Q: The target is a Rid family hydrolase from Streptomycetaceae, possibly one domain of it: MTDITRIDPAELHPTSGYAHITVVEAGRTAHLAGQCPLDADEKLVGAGDLDAQIDQVVANALTALAAIGIGPERVVRSVVYVVGDRSEVLAGAWHRLAASPLAPALTTASTLLGVAALGYTGQLVEIDLTAALPG

The starting nanobody, numbered sequentially along its chain: QVQLQESGGGLVQPGGSLRLSCAASGRDFSNDFMSWFRQAPGKEREFVAVAVSEGGLAFYADSVQGRFTVSRDDAKNTVYLQMNSLKPEDTAVYYCAILALDKKRGARIYWGQGTQVTVSA

The two are predicted to dock like this:
């Protein structure tokens, strides 16, 4: 992976698996829509169950990446949205994502946010990914 | 009822190889992501590899890229992990994990019980 470079300046804090900076060589960029915990019929999976929703978001993100012939290791930017205002809930969501097959997507520049609500009724989690297509 | 059974773990010297297998039963896994995770003593469980489809895309953690190969045989409902150039840092319990895609029930992750891999001089 010589076209994606992770940089963690020594002056900044040690990270929890993500990178402070990701530099990408010029090329095609794939911008994924925020992946929501919906099944193929646009029905929420795991109402009231954050862990079940995370698992569905992982599946949907991997499916979208596979459709363009790439894996999560090509993700250069991630934003994770979690409904909630407690940092322990956010950390739990991060750890479940990092323990899933989507984990490589969380090794580049990443943001983890608590939000008041997401777009679908009952939605607790969403992940927004940007990927670099190989040259 | 979904069941996952790993095999192929053991003791190996640094630089050696092992091949892990995970036999799965209880559903059609052909549309599922089949993956491997590992957990070293005192560490959190971490992603190792995922096979998206038979003969198709596979993805790896940076720490194992180029040394490990994941594959699957959908006719046998089995996922494999070929581990080459093993290092002491690869010592862990290795878990098979299947991210099952169900159009009506949504995604679920099924876990095996794990198989120990020990790389020591």
């Amino acid at each position: 992976m010589t076209d994606i470079t992770r940089i963690d300046p020594a002056e900044l804090h040690p990270t929890s698996g993500y990178a402070h900076i990701t530099v990408v060589e010029a090329g095609r960029t794939a911008h994924l829509a925020g992946q929501c915990p919906l099944d193929a019929d646009e029905k929420l999976v795991g109402a009231g169950d954050l862990d079940a929703q995370i698992d569905q978001v992982v599946a949907n993100a991997l499916t979208a990446l596979a459709a363009i012939g790439i894996g999560p290791e090509r993700v250069v930017r991630s934003v994770v949205y979690v409904v909630g205002d407690r940092s322990e809930v956010l950390a739990g969501a991060w750890h479940r994502l990092a323990a899933s097959p989507l984990a490589p997507a969380l090794t580049t520049a990443s943001t983890l946010l608590g939000v008041a609500a997401l777009g679908y009724t009952g939605q607790l989690v969403e992940i927004d990914l940007t990927a670099a297509l190989p040259g | 009822q979904v069941q996952l059974q790993e095999s192929g773990g053991g003791l190996v010297q640094p630089g050696g190889s092992l091949r892990l297998s995970c036999a799965a039963s209880g559903r059609d896994f052909s549309n599922d992501f089949m993956s491997w995770f590992r957990q070293a003593p005192g560490k959190e469980r971490e992603f190792v590899a995922v096979a998206v489809s038979e003969g198709g895309l596979a993805f790896y953690a940076d720490s194992v890229q180029g040394r490990f190969t994941v594959s699957r045989d959908d006719a046998k409902n089995t996922v494999y992990l070929q581990m080459n150039s093993l290092k002491p840092e690869d010592t862990a319990v290795y878990y098979c994990a299947i991210l099952a895609l169900d159009k009506k029930r949504g995604a679920r992750i099924y876990w095996g019980q794990g198989t120990q891999v020990t790389v020591s001089a």

A: Every structure and effect described here is computed by a predictive model, and none is measured.

Q: What does Ile109 to Trp do in the binder's CDR3?

A: Predicted affinity is about the same. Isoleucine rests against the target's Asp55, and the larger tryptophan keeps that contact while also reaching Pro101. The extra contact brings no clear benefit, so the starting sequence remains the baseline, which changes only when a design improves on it.

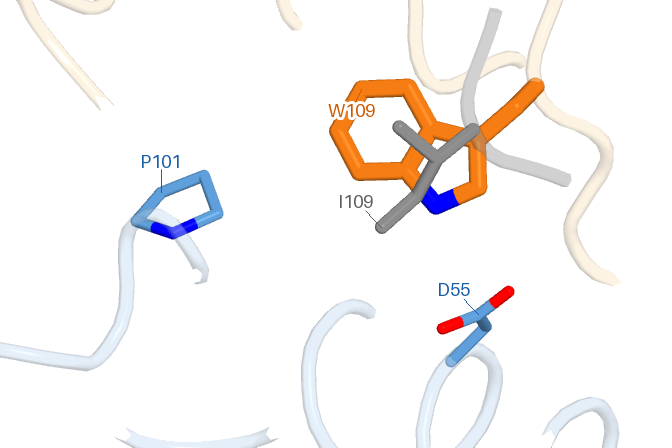
Ile109 to Trp beside target Asp55 and Pro101, with the old side chain gray, the new one orange and target residues blue. These views use one predicted model apiece and draw its polar contacts as dashes; the text goes by what most predictions agree on, which may be fewer bonds.

Q: What about Phe33 to Trp, in CDR1?

A: This design is far less likely to bind, by the model. Phenylalanine lies against Ala59 and Leu62, a nonpolar patch on a target helix. With tryptophan, the model finds no reliable arrangement of the complex, perhaps because the double ring is too bulky for the space.

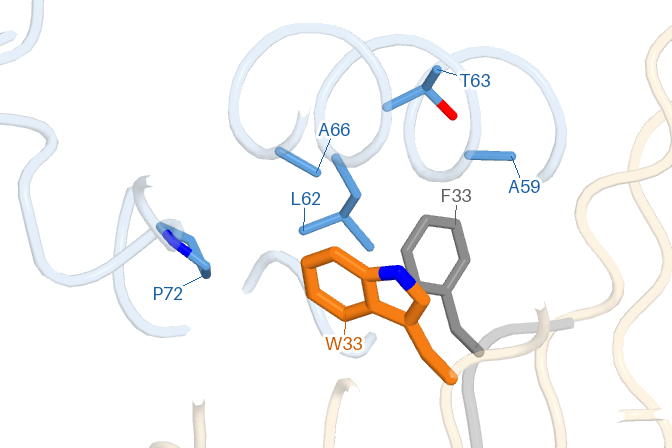
Phe33 to Trp near target Ala59, Leu62, Thr63 and Ala66.

Q: And Leu101 to Arg together with Ile109 to Tyr, both in CDR3?

A: The pair is expected to help. Arginine keeps leucine's contact with target Ala59 and adds a hydrogen bond to Thr63, so its long stem and polar tip both find partners. Tyrosine keeps the contact with target Asp55 and extends to Pro101, a residue that aromatic rings often stack against. This design cannot divide the credit between them, and both enter the baseline.

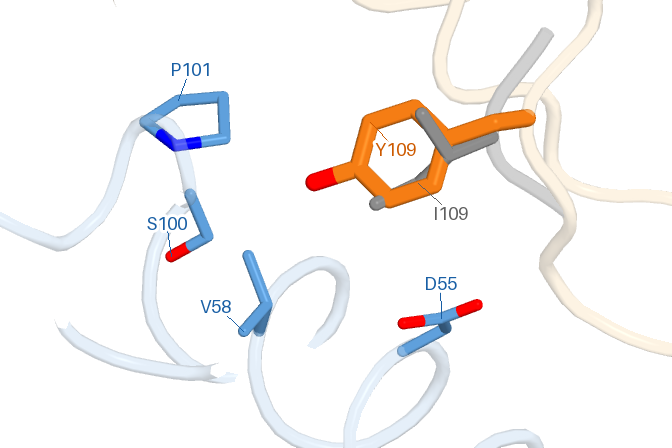
Ile109 to Tyr with target Asp55, Val58, Ser100 and Pro101.

Q: What follows from Ser35 to Gly, in CDR1?

A: Predicted affinity is higher, and Gly35 is carried forward. Neither residue makes a lasting contact with the target. Elsewhere, the binder's Lys103 comes to rest on target Ala40, while its Arg101 stops packing against Ala59. Removing the side chain may let the loops settle differently, but the contacts do not clearly explain the gain.

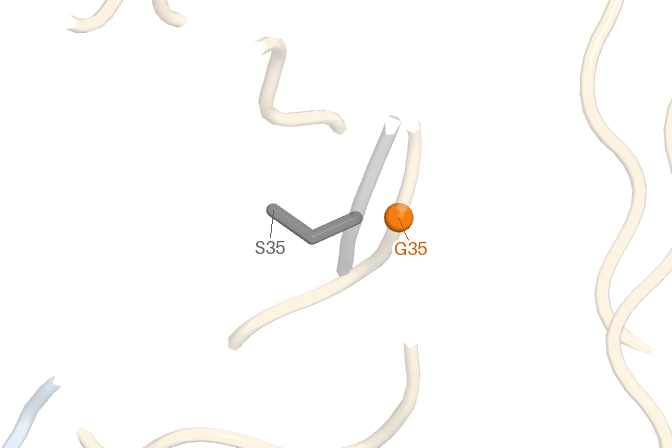
Ser35 to Gly, with no target residue near enough to show.

Q: How does the binder fare with Leu57 to Trp in CDR2 and Tyr109 to Lys in CDR3?

A: It is expected to be a much weaker binder. In the baseline, Leu57 touches target Ala66, Gly69 and Ile70, and Tyr109 touches Asp55 and Pro101. The new design has no dependable binding position. Tryptophan might crowd the end of the target helix, and lysine gives up a flat packing surface, even though its charge could suit Asp55. Either or both could be responsible.

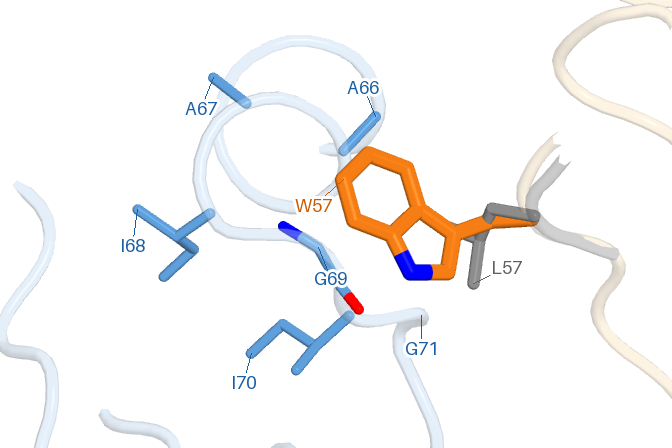
Leu57 to Trp, overlaid on the baseline's pose, near target Ala66, Gly69, Ile70 and Gly71.

Q: What happens with Val50 to Gly, in CDR2?

A: The substitution is predicted to stabilize the complex, and it joins the baseline. Position 50 has no steady target contact before or after, but other binder residues shift. Phe33 gains target Pro101, Leu99 gains Val58, and Arg101 forms a hydrogen bond to the Ala59 backbone. Meanwhile Leu57 leaves target Ala66 and Lys103 leaves Ala40. A plausible reading is that removing valine gives the contacting side chains room to seat better.

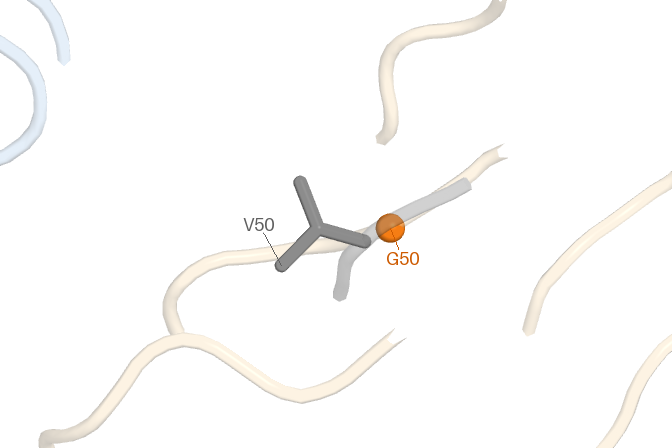
Val50 to Gly, with no target residue within drawing range.

Q: What is the effect of Phe33 to Met?

A: It is expected to hurt. Phenylalanine now spans target Leu62 and Pro101, whereas methionine holds only Pro101. The binder's Phe47 picks up target Ser100 and Ala103, and its Leu57 regains Ala66, without making up the difference. A flexible chain seems to fill this space less well than a flat ring.

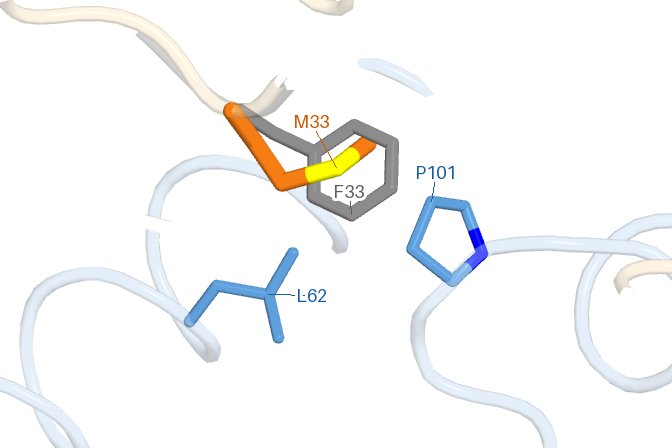
Phe33 to Met beside target Leu62 and Pro101.

Q: And Leu99 to Tyr, in CDR3?

A: Predicted affinity is far lower. Leucine fits against Val58 and Ala59, small nonpolar residues on the target helix. With tyrosine, the model cannot place the binder with confidence. The longer, rigid side chain and its hydroxyl probably do not fit this snug spot.

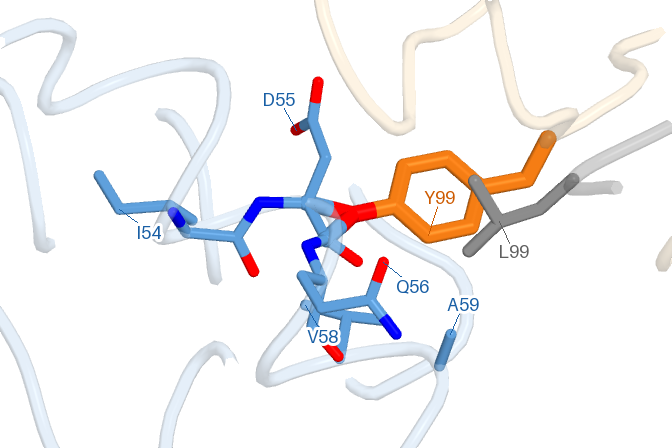
Leu99 to Tyr near target Asp55, Gln56, Val58 and Ala59.

Q: What if Arg101 goes back to Leu?

A: The model makes binding much less likely, and gives no trustworthy pose. Arginine lies along target Ala59 and hydrogen bonds to its backbone, as well as to Asn60 and Thr63. Leucine's side chain can form none of those bonds. Because this substitution comes alone, it shows that arginine matters in this baseline, probably through that polar network.

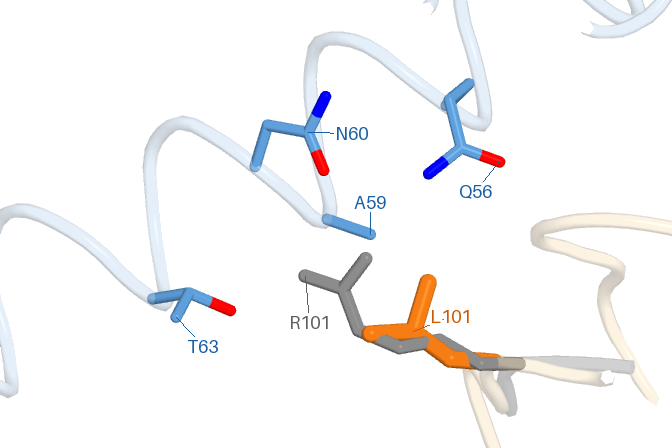
Arg101 to Leu with target Gln56, Ala59, Asn60 and Thr63.

Q: How about Val52 to Trp, in CDR2?

A: This is predicted to destabilize the complex severely. Valine only grazes target Leu62, while tryptophan presses against Leu62, Thr63 and Ala66. However, the binder's Phe33 loses its own contact with Leu62. The large ring appears to compete with its neighbor for the helix, so touching more of the target need not mean a better fit.

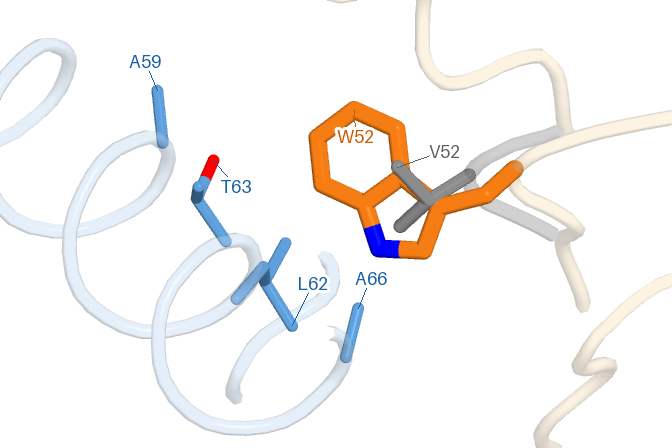
Val52 to Trp beside target Ala59, Leu62, Thr63 and Ala66.

Q: What does Leu57 to His do?

A: The design is expected to be a stronger binder, and it becomes the baseline. Leucine at this stage touches only target Ile70. Histidine keeps that contact, adds Gly69 and Glu73, and hydrogen bonds to both Glu73 and the Gly71 backbone. A compact ring with polar nitrogens seems well matched to this loop, where exposed backbone lies beside an acidic side chain.

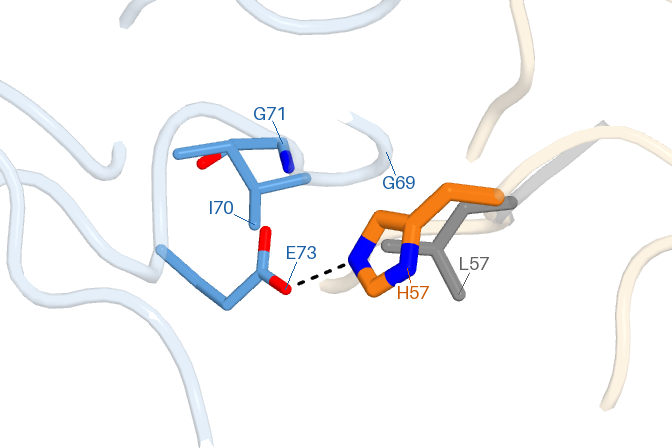
Leu57 to His with target Gly69, Ile70, Gly71 and Glu73.

Q: And Leu99 to Asn?

A: It is expected to hurt badly. Leucine's packing on target Val58 and Ala59 gives way to glancing contact with Asp55 and Ala59. Asparagine is close to leucine in size and shape, which suggests that the trouble is a polar amide facing a nonpolar patch.

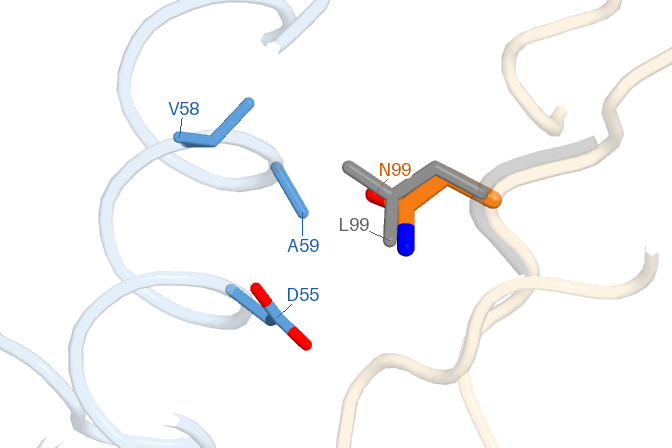
Leu99 to Asn near target Asp55, Val58 and Ala59.

Q: What comes of Phe33 to Ile?

A: Predicted affinity drops. Isoleucine keeps target Leu62 and picks up Ala59, but loses Pro101, and the binder's Arg101 loses its hydrogen bond to the Ala59 backbone. Methionine and isoleucine each keep only one of phenylalanine's partners, so nonpolar character alone appears insufficient.

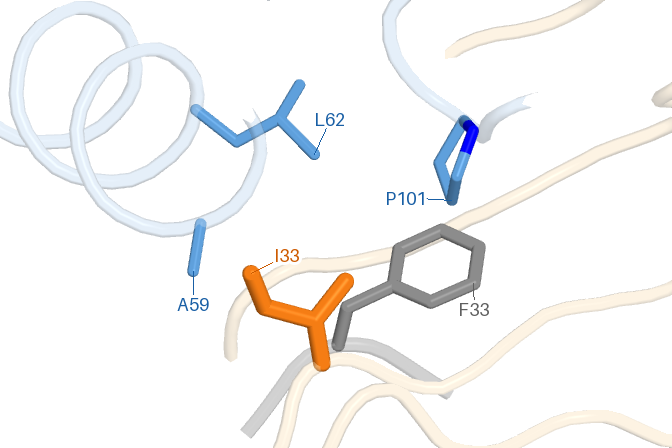
Phe33 to Ile with target Ala59, Leu62 and Pro101.

Q: What is the outlook for Tyr109 to Asp?

A: The design is far less likely to bind, by the model, which settles on no convincing complex. Tyrosine covers target Asp55 and Pro101. Aspartate removes that packing surface and would bring a negative charge close to Asp55, where repulsion is a likely added cost.

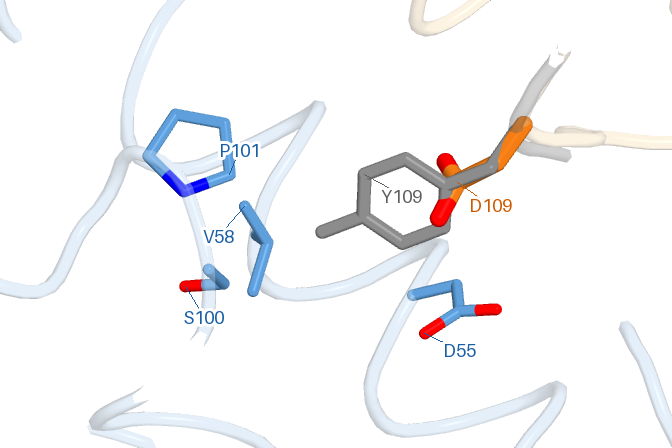
Tyr109 to Asp, superimposed on the baseline's pose, near target Asp55, Val58, Ser100 and Pro101.

Q: What about Arg101 to Leu combined with Tyr109 to Trp?

A: Together they give a weaker predicted binder. Leucine still touches target Ala59, but arginine's hydrogen bonds are gone. Tryptophan keeps target Pro101 and loses Asp55, which the binder's Ala107 now contacts. The drop is milder than with Arg101 to Leu alone, but the baseline has since gained His57, so tryptophan cannot be credited with the difference.

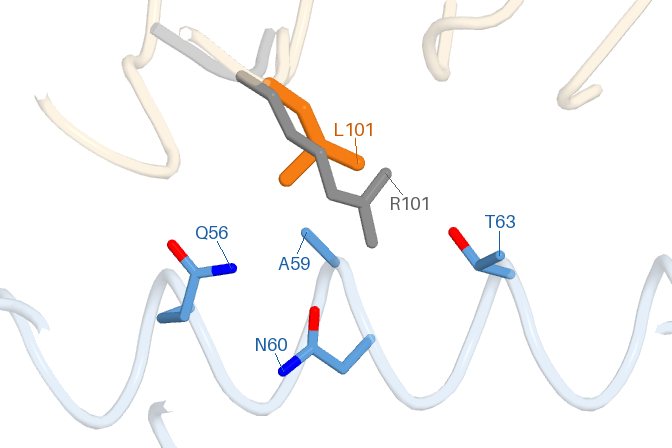
Arg101 to Leu beside target Gln56, Ala59, Asn60 and Thr63, in the design that also carries Trp109.

Q: How does Phe33 to His turn out?

A: Predicted affinity falls sharply. Histidine keeps target Leu62 and forms a hydrogen bond to Thr63, but loses Pro101. In CDR2, His57 also loses target Gly69 and Phe59 loses Gly71. The smaller, polar ring seems a poor match between two nonpolar partners, and the new hydrogen bond does not compensate.

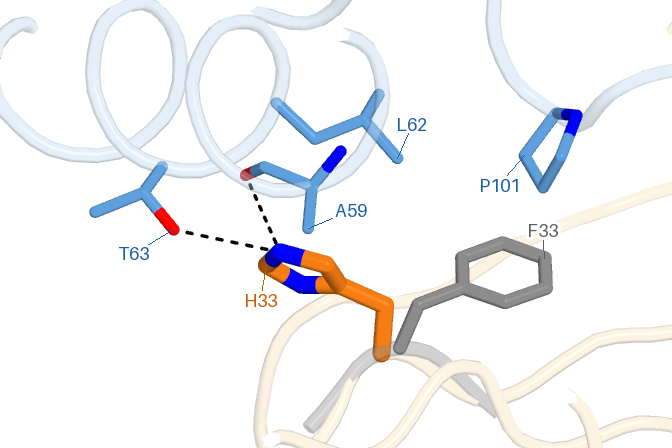
Phe33 to His with target Ala59, Leu62, Thr63 and Pro101.

Q: And Leu99 to Val?

A: The substitution is predicted to destabilize the complex. Valine touches target Pro101 in place of Val58 and Ala59, probably because it is too short to reach the helix as leucine does. It costs less than tyrosine or asparagine, consistent with a site that wants a nonpolar side chain of leucine's size.

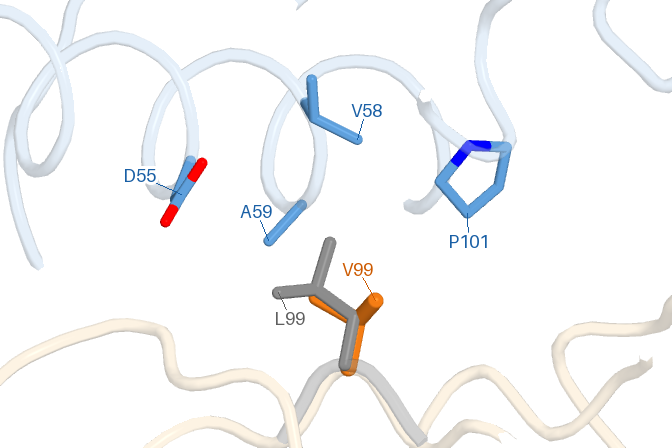
Leu99 to Val near target Asp55, Val58, Ala59 and Pro101.

Q: What happens with Phe33 to Val and Arg101 to Val together?

A: Binding becomes less likely, by the model. Val33 retains both target Leu62 and Pro101, though with a smaller surface to offer. Val101 merely brushes Gln56 and Ala59, with none of arginine's hydrogen bonds. Elsewhere, the binder's His57 trades packing on target Gly69 for Gly71, and its Ala107 gains Asp55. The lost hydrogen bonds are a plausible cause, but the two substitutions cannot be separated here.

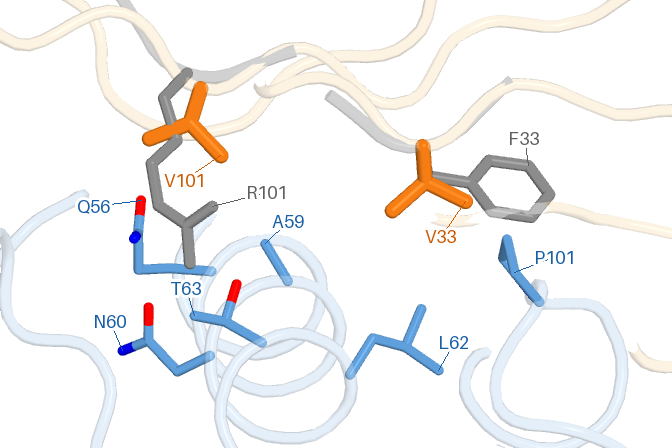
Arg101 to Val and Phe33 to Val with target Gln56, Ala59, Asn60, Leu62, Thr63 and Pro101.

Q: Which design is best overall?

A: It is the one carrying Ser35 to Gly, Val50 to Gly, Leu57 to His, Leu101 to Arg and Ile109 to Tyr. Its predicted affinity is far higher than that of the starting nanobody, and its interface is modelled with confidence.

Its sequence is: QVQLQESGGGLVQPGGSLRLSCAASGRDFSNDFMGWFRQAPGKEREFVAGAVSEGGHAFYADSVQGRFTVSRDDAKNTVYLQMNSLKPEDTAVYYCAILARDKKRGARYYWGQGTQVTVSA

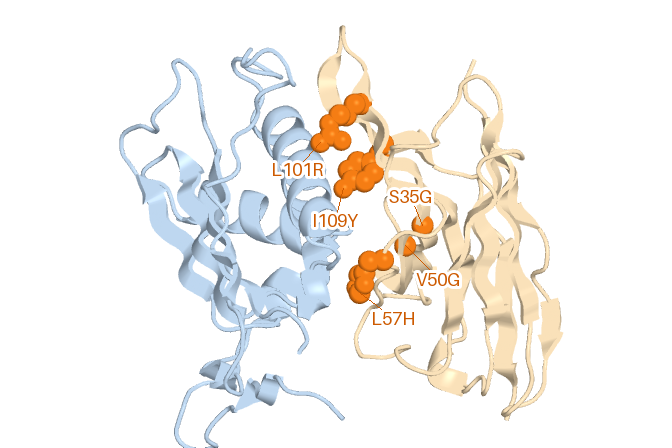
The whole final complex, with the target pale blue, the binder pale orange and the side chains that differ from the start as orange spheres.

Q: What does this target want from a binder?

A: The predictions favor a closely fitted nonpolar core over target Val58, Ala59, Leu62 and Pro101. On the binder, that means phenylalanine at 33, leucine at 99 and a modest side chain such as valine at 52. Tyr109 covers target Asp55 and Pro101, although isoleucine and tryptophan fare alike there in the starting design. The binder's Phe37, Phe47 and Phe59 also meet target Pro101, but no substitution tests them.

Around that core, the model prefers polar groups with specific partners: Arg101 for the target's Ala59 backbone, Asn60 and Thr63, and His57 for its Gly71 backbone and Glu73. The final model also has a salt bridge from binder Lys103 to target Asp41 and a backbone hydrogen bond from Ala107 to Gln56, both untested. Glycine is favored at binder positions 35 and 50, apparently for indirect reasons.

The predictions argue against larger rings at 33, 52 and 99, smaller or polar replacements at 33 and 99, a nonpolar residue in place of Arg101, and a negative charge at 109, next to the target's Asp55.